Interviewer: The target is an HPt domain-containing protein from Flavobacteriaceae: MDLSFLEKFTGGDPLKMKKYIALYLDTATVLFNSIGEGIAAEDWEKVCANVHSLKPQITYMGLTNLSELLLKIEEKSKVQDTYSINEIFEQALVVHRQSKQVLEGYLET

The starting nanobody, numbered sequentially along its chain, is: QVQLVESGGALVQPGGSLRLSCAASGFTSGIVAVRWYRQAPGKEREWVAGMIVDNGATSYEDSVKGRFTISRDDARNTVYLQMNSLKPEDTAVYYCNVISYRSYWGQGTQVTVSS

In silico complex, binder last:
């Protein structure tokens, strides 16, 4: 995780930093749940749409590993590779949970 | 000193409704986000709902979506959580969370849904 891009984007303003972090945390929770539902329902259009919606915010948070995992999910959705998507999504949930704890800690400071 | 005081928690039957309030005082800087969390016994605190103050955008955890509504009354410095169609699994201590220069938490209010 690298917050240097967000710092540059916000001019280092602590209130703007925390606003975008809170927006990410709330949005990511909803979109990860929706991606999981889409995978379970094999609704690959829903999966791709939700991944597309989440990618810009993940990029602004400097979450490179999570961004790579979501790109793989999007690619595998286009060829309907359900087994690979489930495996990659489990990895993405682990990374999301770890990054969530770090970002929640940032809000406490 | 900043204080957040939750109220409105009660014992209710399944299908009932409650409105939680979070009274904020002592804030001298801008509030950028307001959120509700809950913690069931033996579990970690989990996010329930959030609102971004400048544009009013709201988000909800899937299990409460359509049943719970977060709102804010700027004039009274109060955040609300309207809780409808309550289920036993909604039983928890509910915490108000306000994001400014720091993250602020209330002490919580108990909601119990039981017949």
């Amino acid at each position: 995780m690298d917050l240097s891009f967000l710092e540059k984007f916000t001019g280092g303003d602590p209130l703007k930093m925390k606003k975008y972090i809170a927006l990410y945390l709330d949005t990511a929770t909803v979109l990860f749940n929706s991606i999981g539902e889409g995978i379970a329902a094999e609704d690959w259009e829903k999966v791709c749409a939700n991944v597309h919606s989440l990618k810009p915010q993940i990029t602004y948070m400097g979450l490179t590993n999570l961004s790579e995992l979501l790109l793989k999910i999007e690619e595998k959705s286009k060829v309907q590779d359900t087994y690979s998507i489930n495996e990659i999504f489990e990895q993405a949930l682990v990374v999301h949970r770890q990054s969530k704890q770090v970002l929640e800690g940032y809000l406490e400071t | 000193q900043v204080q957040l005081v939750e109220s409105g928690g009660a014992l209710v039957q399944p299908g009932g409704s409650l409105r939680l309030s979070c009274a904020a005082s002592g804030f001298t800087s801008g509030i950028v986000a307001v959120r509700w969390y809950r913690q069931a016994p033996g579990k970690e605190r989990e996010w329930v709902a959030g609102m971004i103050v400048d544009n009013g955008a709201t988000s909800y955890e899937d299990s409460v979506k359509g049943r719970f509504t977060i709102s804010r009354d700027d004039a009274r410095n109060t955040v609300y959580l309207q809780m409808n169609s309550l289920k036993p699994e909604d039983t928890a201590v509910y915490y108000c969370n306000v994001i400014s220069y720091r993250s602020y938490w209330g002490q919580g209010t108990q909601v119990t849904v039981s017949s």

Designer: All structures and binding effects here are model predictions, and experiments might show something different.

Interviewer: What does G30P+Y101L do to the starting nanobody?

Designer: G30 in CDR1 only grazes target L15. Y101 in CDR3 rests against target P14 and L15, with a backbone hydrogen bond to K18. Predicted affinity increases, and this mutant becomes the template, the design that further mutations build on. P30 now sits against L15, while L101 keeps the tyrosine's contacts. Elsewhere, binder D54 gains packing with target K19, while binder D62 and I99 lose theirs with N33 and K18, respectively. Proline may add nonpolar surface and stiffen the loop, but neither mutation can be credited alone.

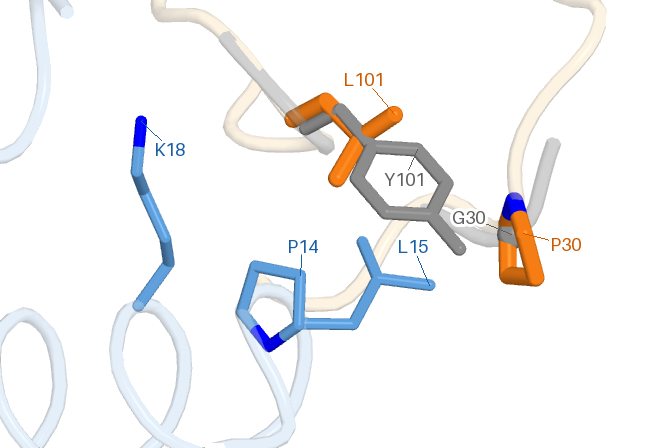
G30P+Y101L near target P14, L15 and K18, with old side chains gray, new ones orange and target residues blue. These views use one predicted model apiece and draw its polar contacts as dashes; the text counts only contacts that most of the models share.

Interviewer: What about I99V+S103A, both in CDR3?

Designer: I99 leans on target L107. S103 touches target L107 and E108, hydrogen bonding to E108 and, backbone to backbone, to L107. The mutant is predicted to bind more tightly and becomes the template. Both positions keep their L107 contacts, but the E108 contacts of position 103 go, as does binder D54's packing with K19. Smaller side chains may seat the loop more comfortably, though the contacts don't explain the gain.

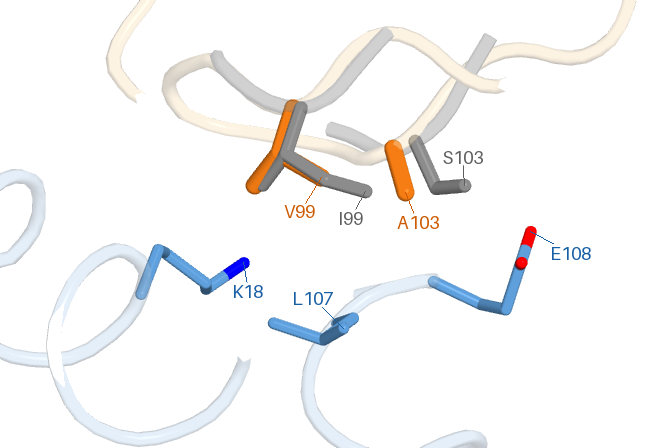
I99V+S103A with target K18, L107 and E108.

Interviewer: And A57R?

Designer: A57 in CDR2 has no consistent contact with the target. Arginine there is predicted to impair binding severely. The model cannot place the complex reliably, so the template stays. A long, charged side chain might disturb CDR2, but no lost contact accounts for it.

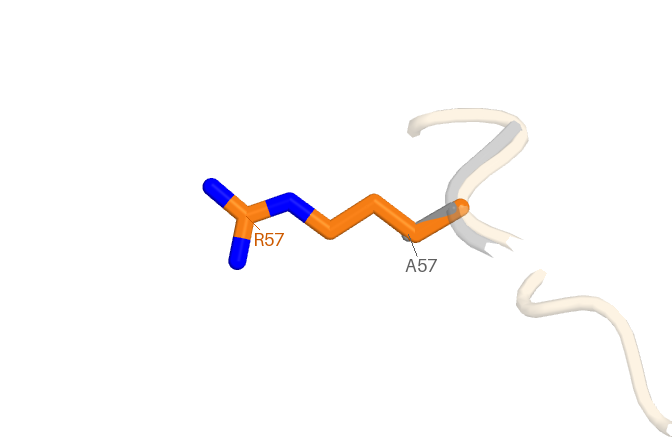
A57R overlaid on the template's pose, with no target residue close enough to draw.

Interviewer: How does D54I fare?

Designer: D54, also in CDR2, forms a salt bridge with target K19. Predicted affinity decreases sharply, and no dependable pose emerges. Isoleucine cannot pair with lysine's positive charge, which suggests that the bridge helps anchor this loop.

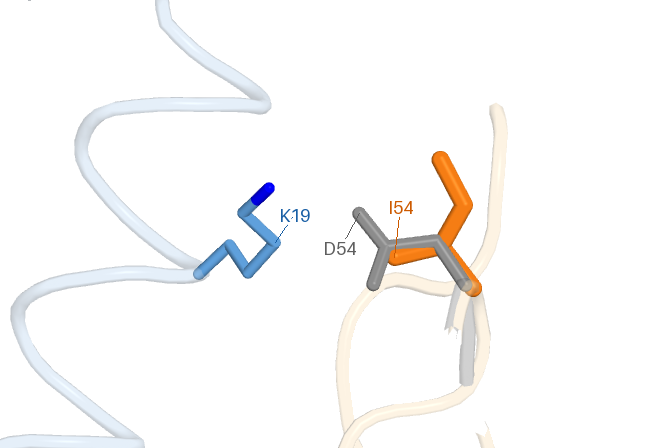
D54I overlaid on the template's pose, beside target K19.

Interviewer: What happens with L101V+A103D?

Designer: L101 covers target P14 and L15 and bonds to K18 through its backbone, while A103 lies against target L107. By the model, this mutant is far less likely to bind, and its placement is uncertain. Aspartate would bring negative charge near target E104 and E108, so repulsion is plausible, but this pair alone cannot separate the mutations.

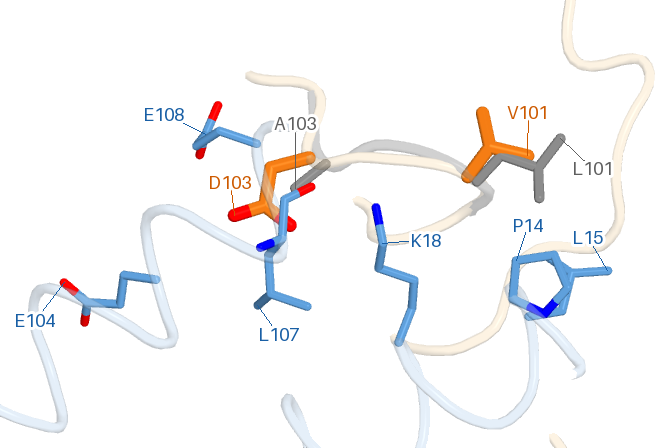
L101V+A103D overlaid on the template's pose, with target P14, L15, K18, E104, L107 and E108.

Interviewer: And S100N+L101M?

Designer: S100 in CDR3 just brushes target L15 and K18, next to L101 on the P14 and L15 patch. The pair is predicted to bind much more weakly. Yet both new residues make the same contacts as the old ones, so those offer no explanation. Asparagine might strain the loop, or flexible methionine might settle less well.

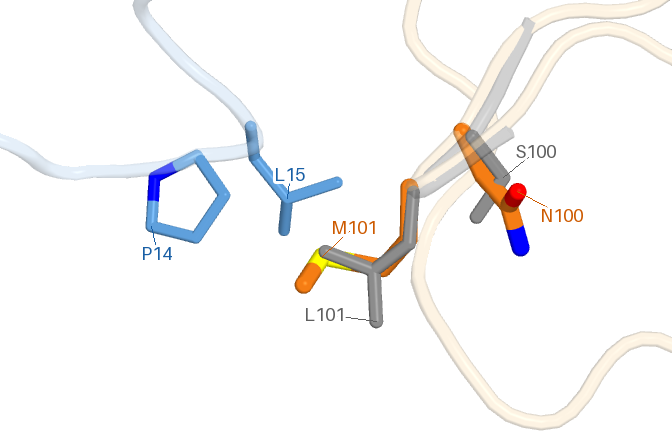
S100N+L101M near target P14 and L15.

Interviewer: What does the model make of G50I+A103I?

Designer: G50 in CDR2 has marginal contact with target D26, and A103 has its packing and backbone bond with target L107. Predicted affinity falls steeply, with no trustworthy pose. Both mutations replace a tiny residue with a branched one, so either site could be overcrowded.

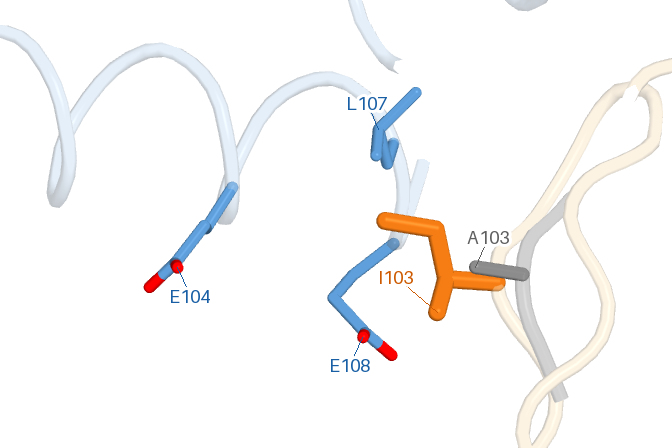
A103I overlaid on the template's pose, near target E104, L107 and E108.

Interviewer: Suppose the pair is R35P+A103I.

Designer: R35 in CDR1 makes a salt bridge to target D26, and A103 again starts against L107. This combination is predicted to impair binding badly, leaving the complex unresolved. Proline removes the charge and could distort the strand it sits in. Since A103I comes with it, the cost of losing the bridge remains unknown.

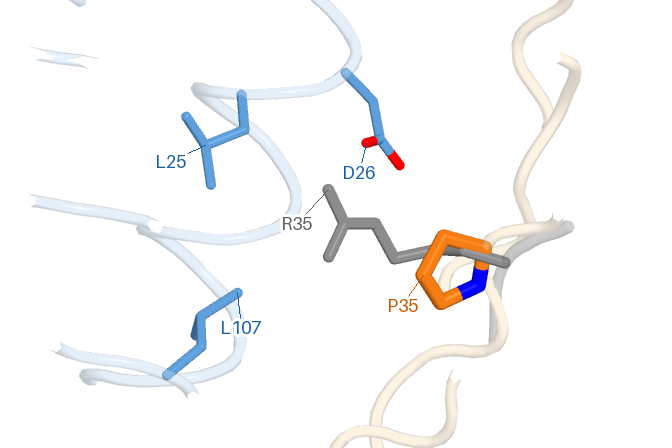
R35P overlaid on the template's pose, with target L25, D26 and L107.

Interviewer: What about R102K?

Designer: R102 in CDR3 skims target K18, L107, E108 and T109. Predicted affinity is essentially unchanged, and the template keeps arginine. The lysine rests on T109. Both side chains are long and positive, so they probably serve equally at this loosely engaged position.

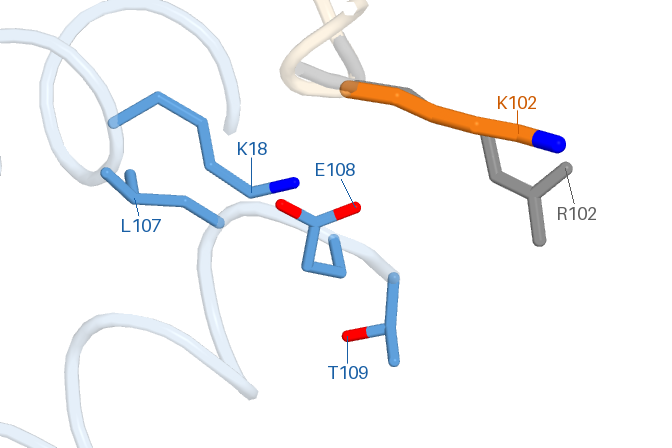
R102K with target K18, L107, E108 and T109.

Interviewer: How about V34M+L101G?

Designer: V34 in CDR1 makes no lasting target contact, whereas L101 lies on target P14 and L15. The mutant is much less likely to bind, by the model, which finds no convincing arrangement. Glycine removes the side chain covering that nonpolar patch, and methionine could upset the nanobody's own packing. Either might be responsible.

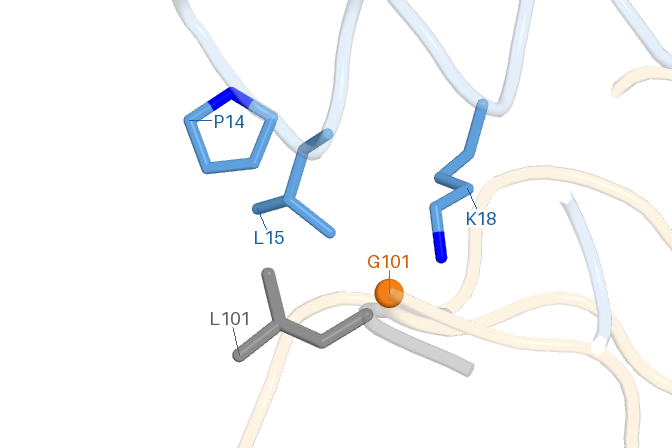
L101G overlaid on the template's pose, near target P14, L15 and K18.

Interviewer: And G50P+S59I in CDR2?

Designer: Both old residues touch target D26 lightly, and S59 also grazes V30. A large decrease in affinity is predicted, without a reliable pose. Proline may distort the backbone at 50, while isoleucine offers no hydrogen bond to the polar target residues near 59. Their effects cannot be told apart.

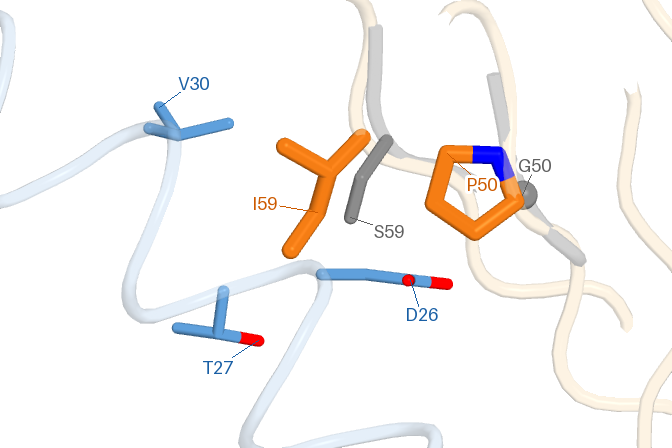
G50P+S59I overlaid on the template's pose, with target D26, T27 and V30.

Interviewer: What does V99M do?

Designer: V99 sits against target L107. With methionine, binding is predicted to be far weaker, and the model cannot settle on a pose. Valine and isoleucine both fit here and both branch close to the backbone, so compact shape may matter as well as hydrophobicity.

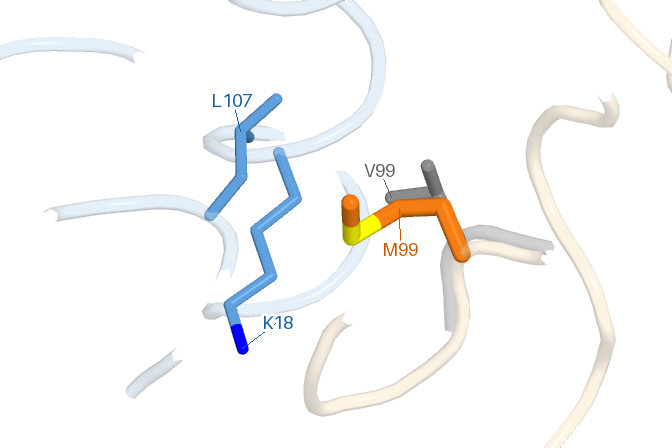
V99M between target K18 and L107.

Interviewer: And S100V, one position along?

Designer: S100 has only its faint contacts with target L15 and K18. Valine is predicted to impair binding greatly, and no credible pose remains. With so little contact to lose, I suspect that a branched side chain crowds the loop or changes its shape.

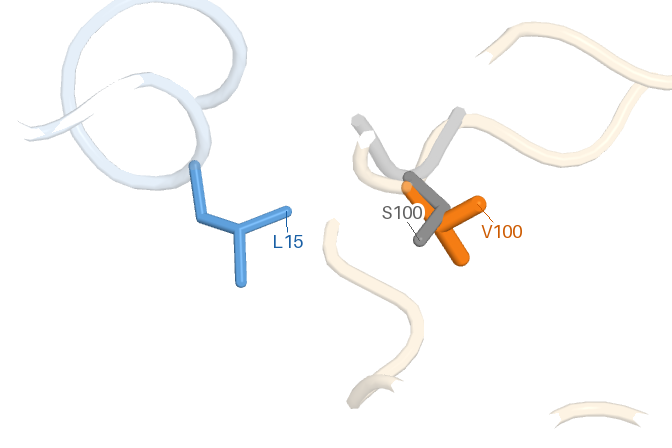
S100V near target L15.

Interviewer: What happens with S59Q?

Designer: In the template, S59 hardly reaches target D26 and V30. Predicted affinity increases, making this mutant the template. Q59 lies against D26 and T27 and hydrogen bonds to T27, although binder V32 loses a contact with target K18. Glutamine's extra length probably lets its amide reach a polar partner that serine cannot.

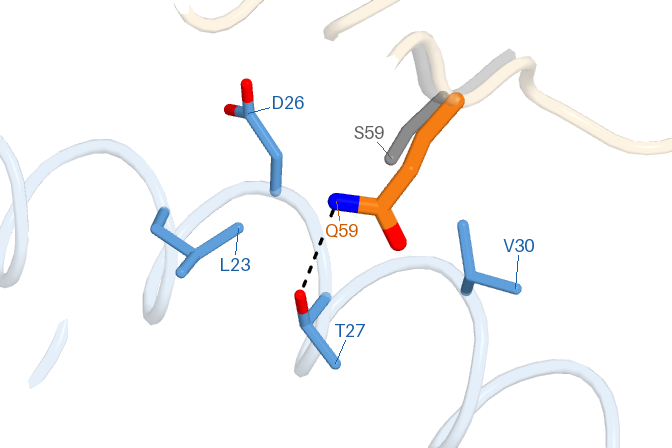
S59Q with target L23, D26, T27 and V30.

Interviewer: How does G50K fare?

Designer: G50 sits at the edge of contact with target D26. Lysine makes the nanobody far less likely to bind, by the model, and the pose becomes uncertain. Although its charge could complement D26, there is probably no room for it. Crowding would also fit the earlier isoleucine and proline mutants.

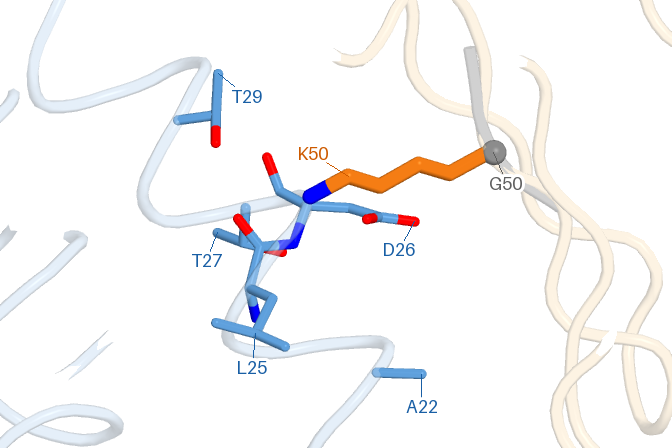
G50K overlaid on the template's pose, with target A22, L25, D26, T27 and T29.

Interviewer: What about S100G?

Designer: The serine again only brushes target L15 and K18. The mutant is predicted to bind about as well as the template, which stays. Glycine keeps those light contacts, binder V32 regains K18, and binder V99 shifts from K18 to L107. The hydroxyl seems dispensable, suggesting that small size is what counts here.

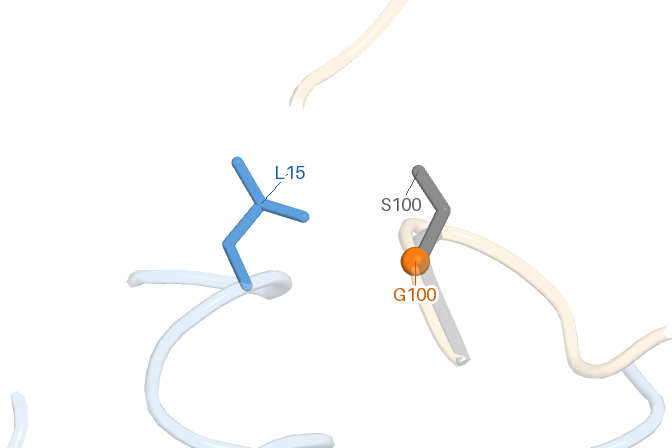
S100G near target L15.

Interviewer: And L101V by itself?

Designer: L101 has its packing with target P14 and L15 and its backbone bond to K18. Predicted affinity holds roughly steady, so leucine stays. Valine loses P14 but keeps L15 and the bond, which may be the contacts that matter most. This points to A103D as the likelier problem in L101V+A103D, although the template has since gained Q59.

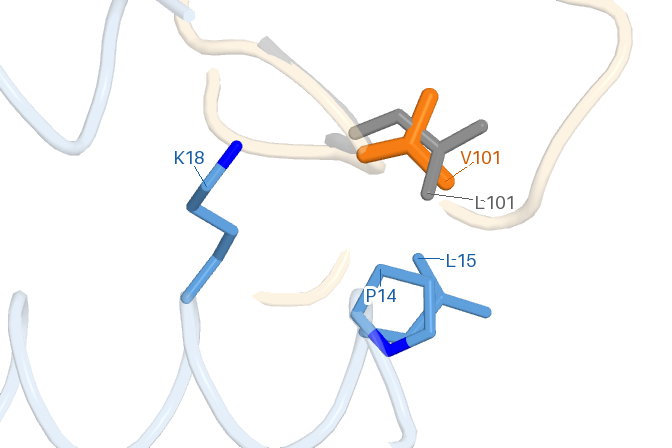
L101V with target P14, L15 and K18.

Interviewer: What does G50L+S100T do?

Designer: G50 is just within reach of target D26, as S100 is of L15 and K18. The mutant is predicted to bind far more weakly and has no well-defined pose. Both positions appear short of space, and threonine branches much like valine, so either mutation could be enough.

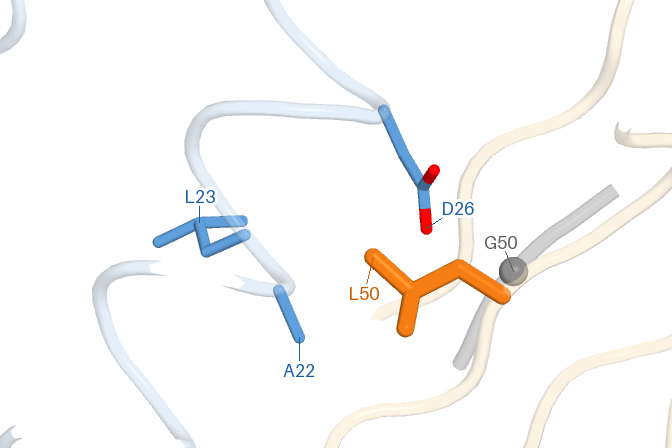
G50L near target A22, L23 and D26.

Interviewer: And I52Y+A103Y?

Designer: I52 in CDR2 presses against target K19 and L23, and A103 holds L107 by packing and its backbone bond. Predicted affinity drops heavily. Y52 keeps L23, loses K19, and gains packing and a hydrogen bond with D26. Y103 touches L107 and E108 but loses the backbone bond. Binder R35, Q59 and R102 also lose packing with target D26, T27 and T109, respectively. The two rings probably push the interface out of alignment, costing more than the new contacts return.

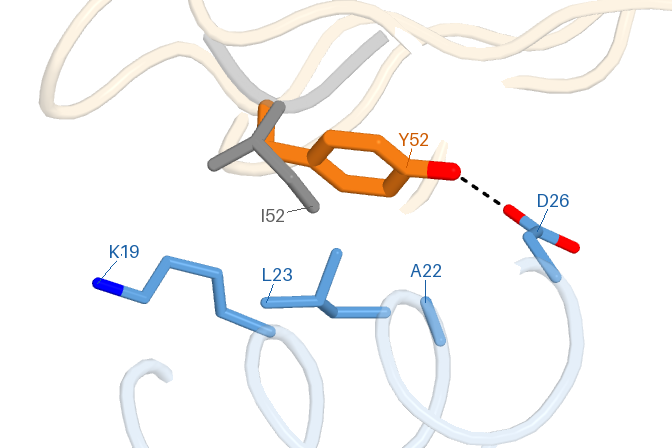
I52Y with target K19, A22, L23 and D26.

Interviewer: Which design comes out best overall?

Designer: The one carrying G30P+S59Q+I99V+Y101L+S103A. It is predicted to bind much more tightly than the starting nanobody, and the model is confident of its interface. Its sequence is: QVQLVESGGALVQPGGSLRLSCAASGFTSPIVAVRWYRQAPGKEREWVAGMIVDNGATQYEDSVKGRFTISRDDARNTVYLQMNSLKPEDTAVYYCNVVSLRAYWGQGTQVTVSS

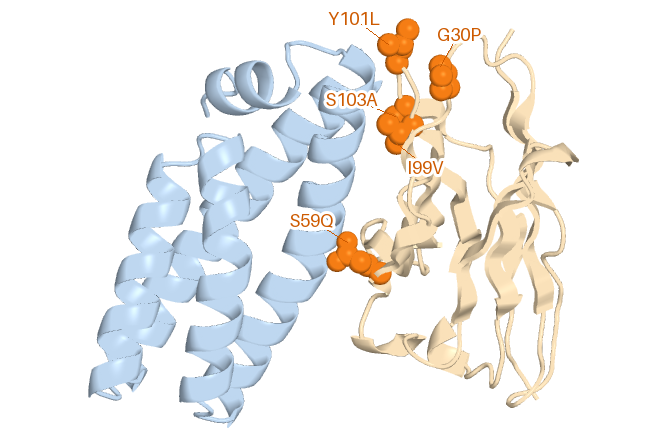
The whole final complex, with the target pale blue, the binder pale orange and side chains that differ from the start as orange spheres.

Interviewer: So what does this target want from a binder?

Designer: The predictions favor nonpolar cover for target L15, supplied by binder P30, V32 and L101, with valine also acceptable at 101. Binder I52 does similar work on target K19 and L23. Opposite charges pair binder D54 with target K19 and binder R35 with target D26, though only D54 is tested alone. Binder W47 also bonds to D26 and lies against T29 and V30, while a long polar side chain, Q59, reaches target T27.

In CDR3, the predictions favor a compact branched residue at 99, serine or glycine at 100, and a small residue at 103, preserving the backbone bonds from 101 to target K18 and from 103 to target L107. Position 102 accepts arginine or lysine, and framework W105 bonds to target E108.

They argue against any enlargement tried at G50 or S100, methionine at 99, arginine at 57 and a hydrophobic replacement for D54. Bulk or negative charge at 103 also looks unfavorable, though that evidence comes only from paired mutations.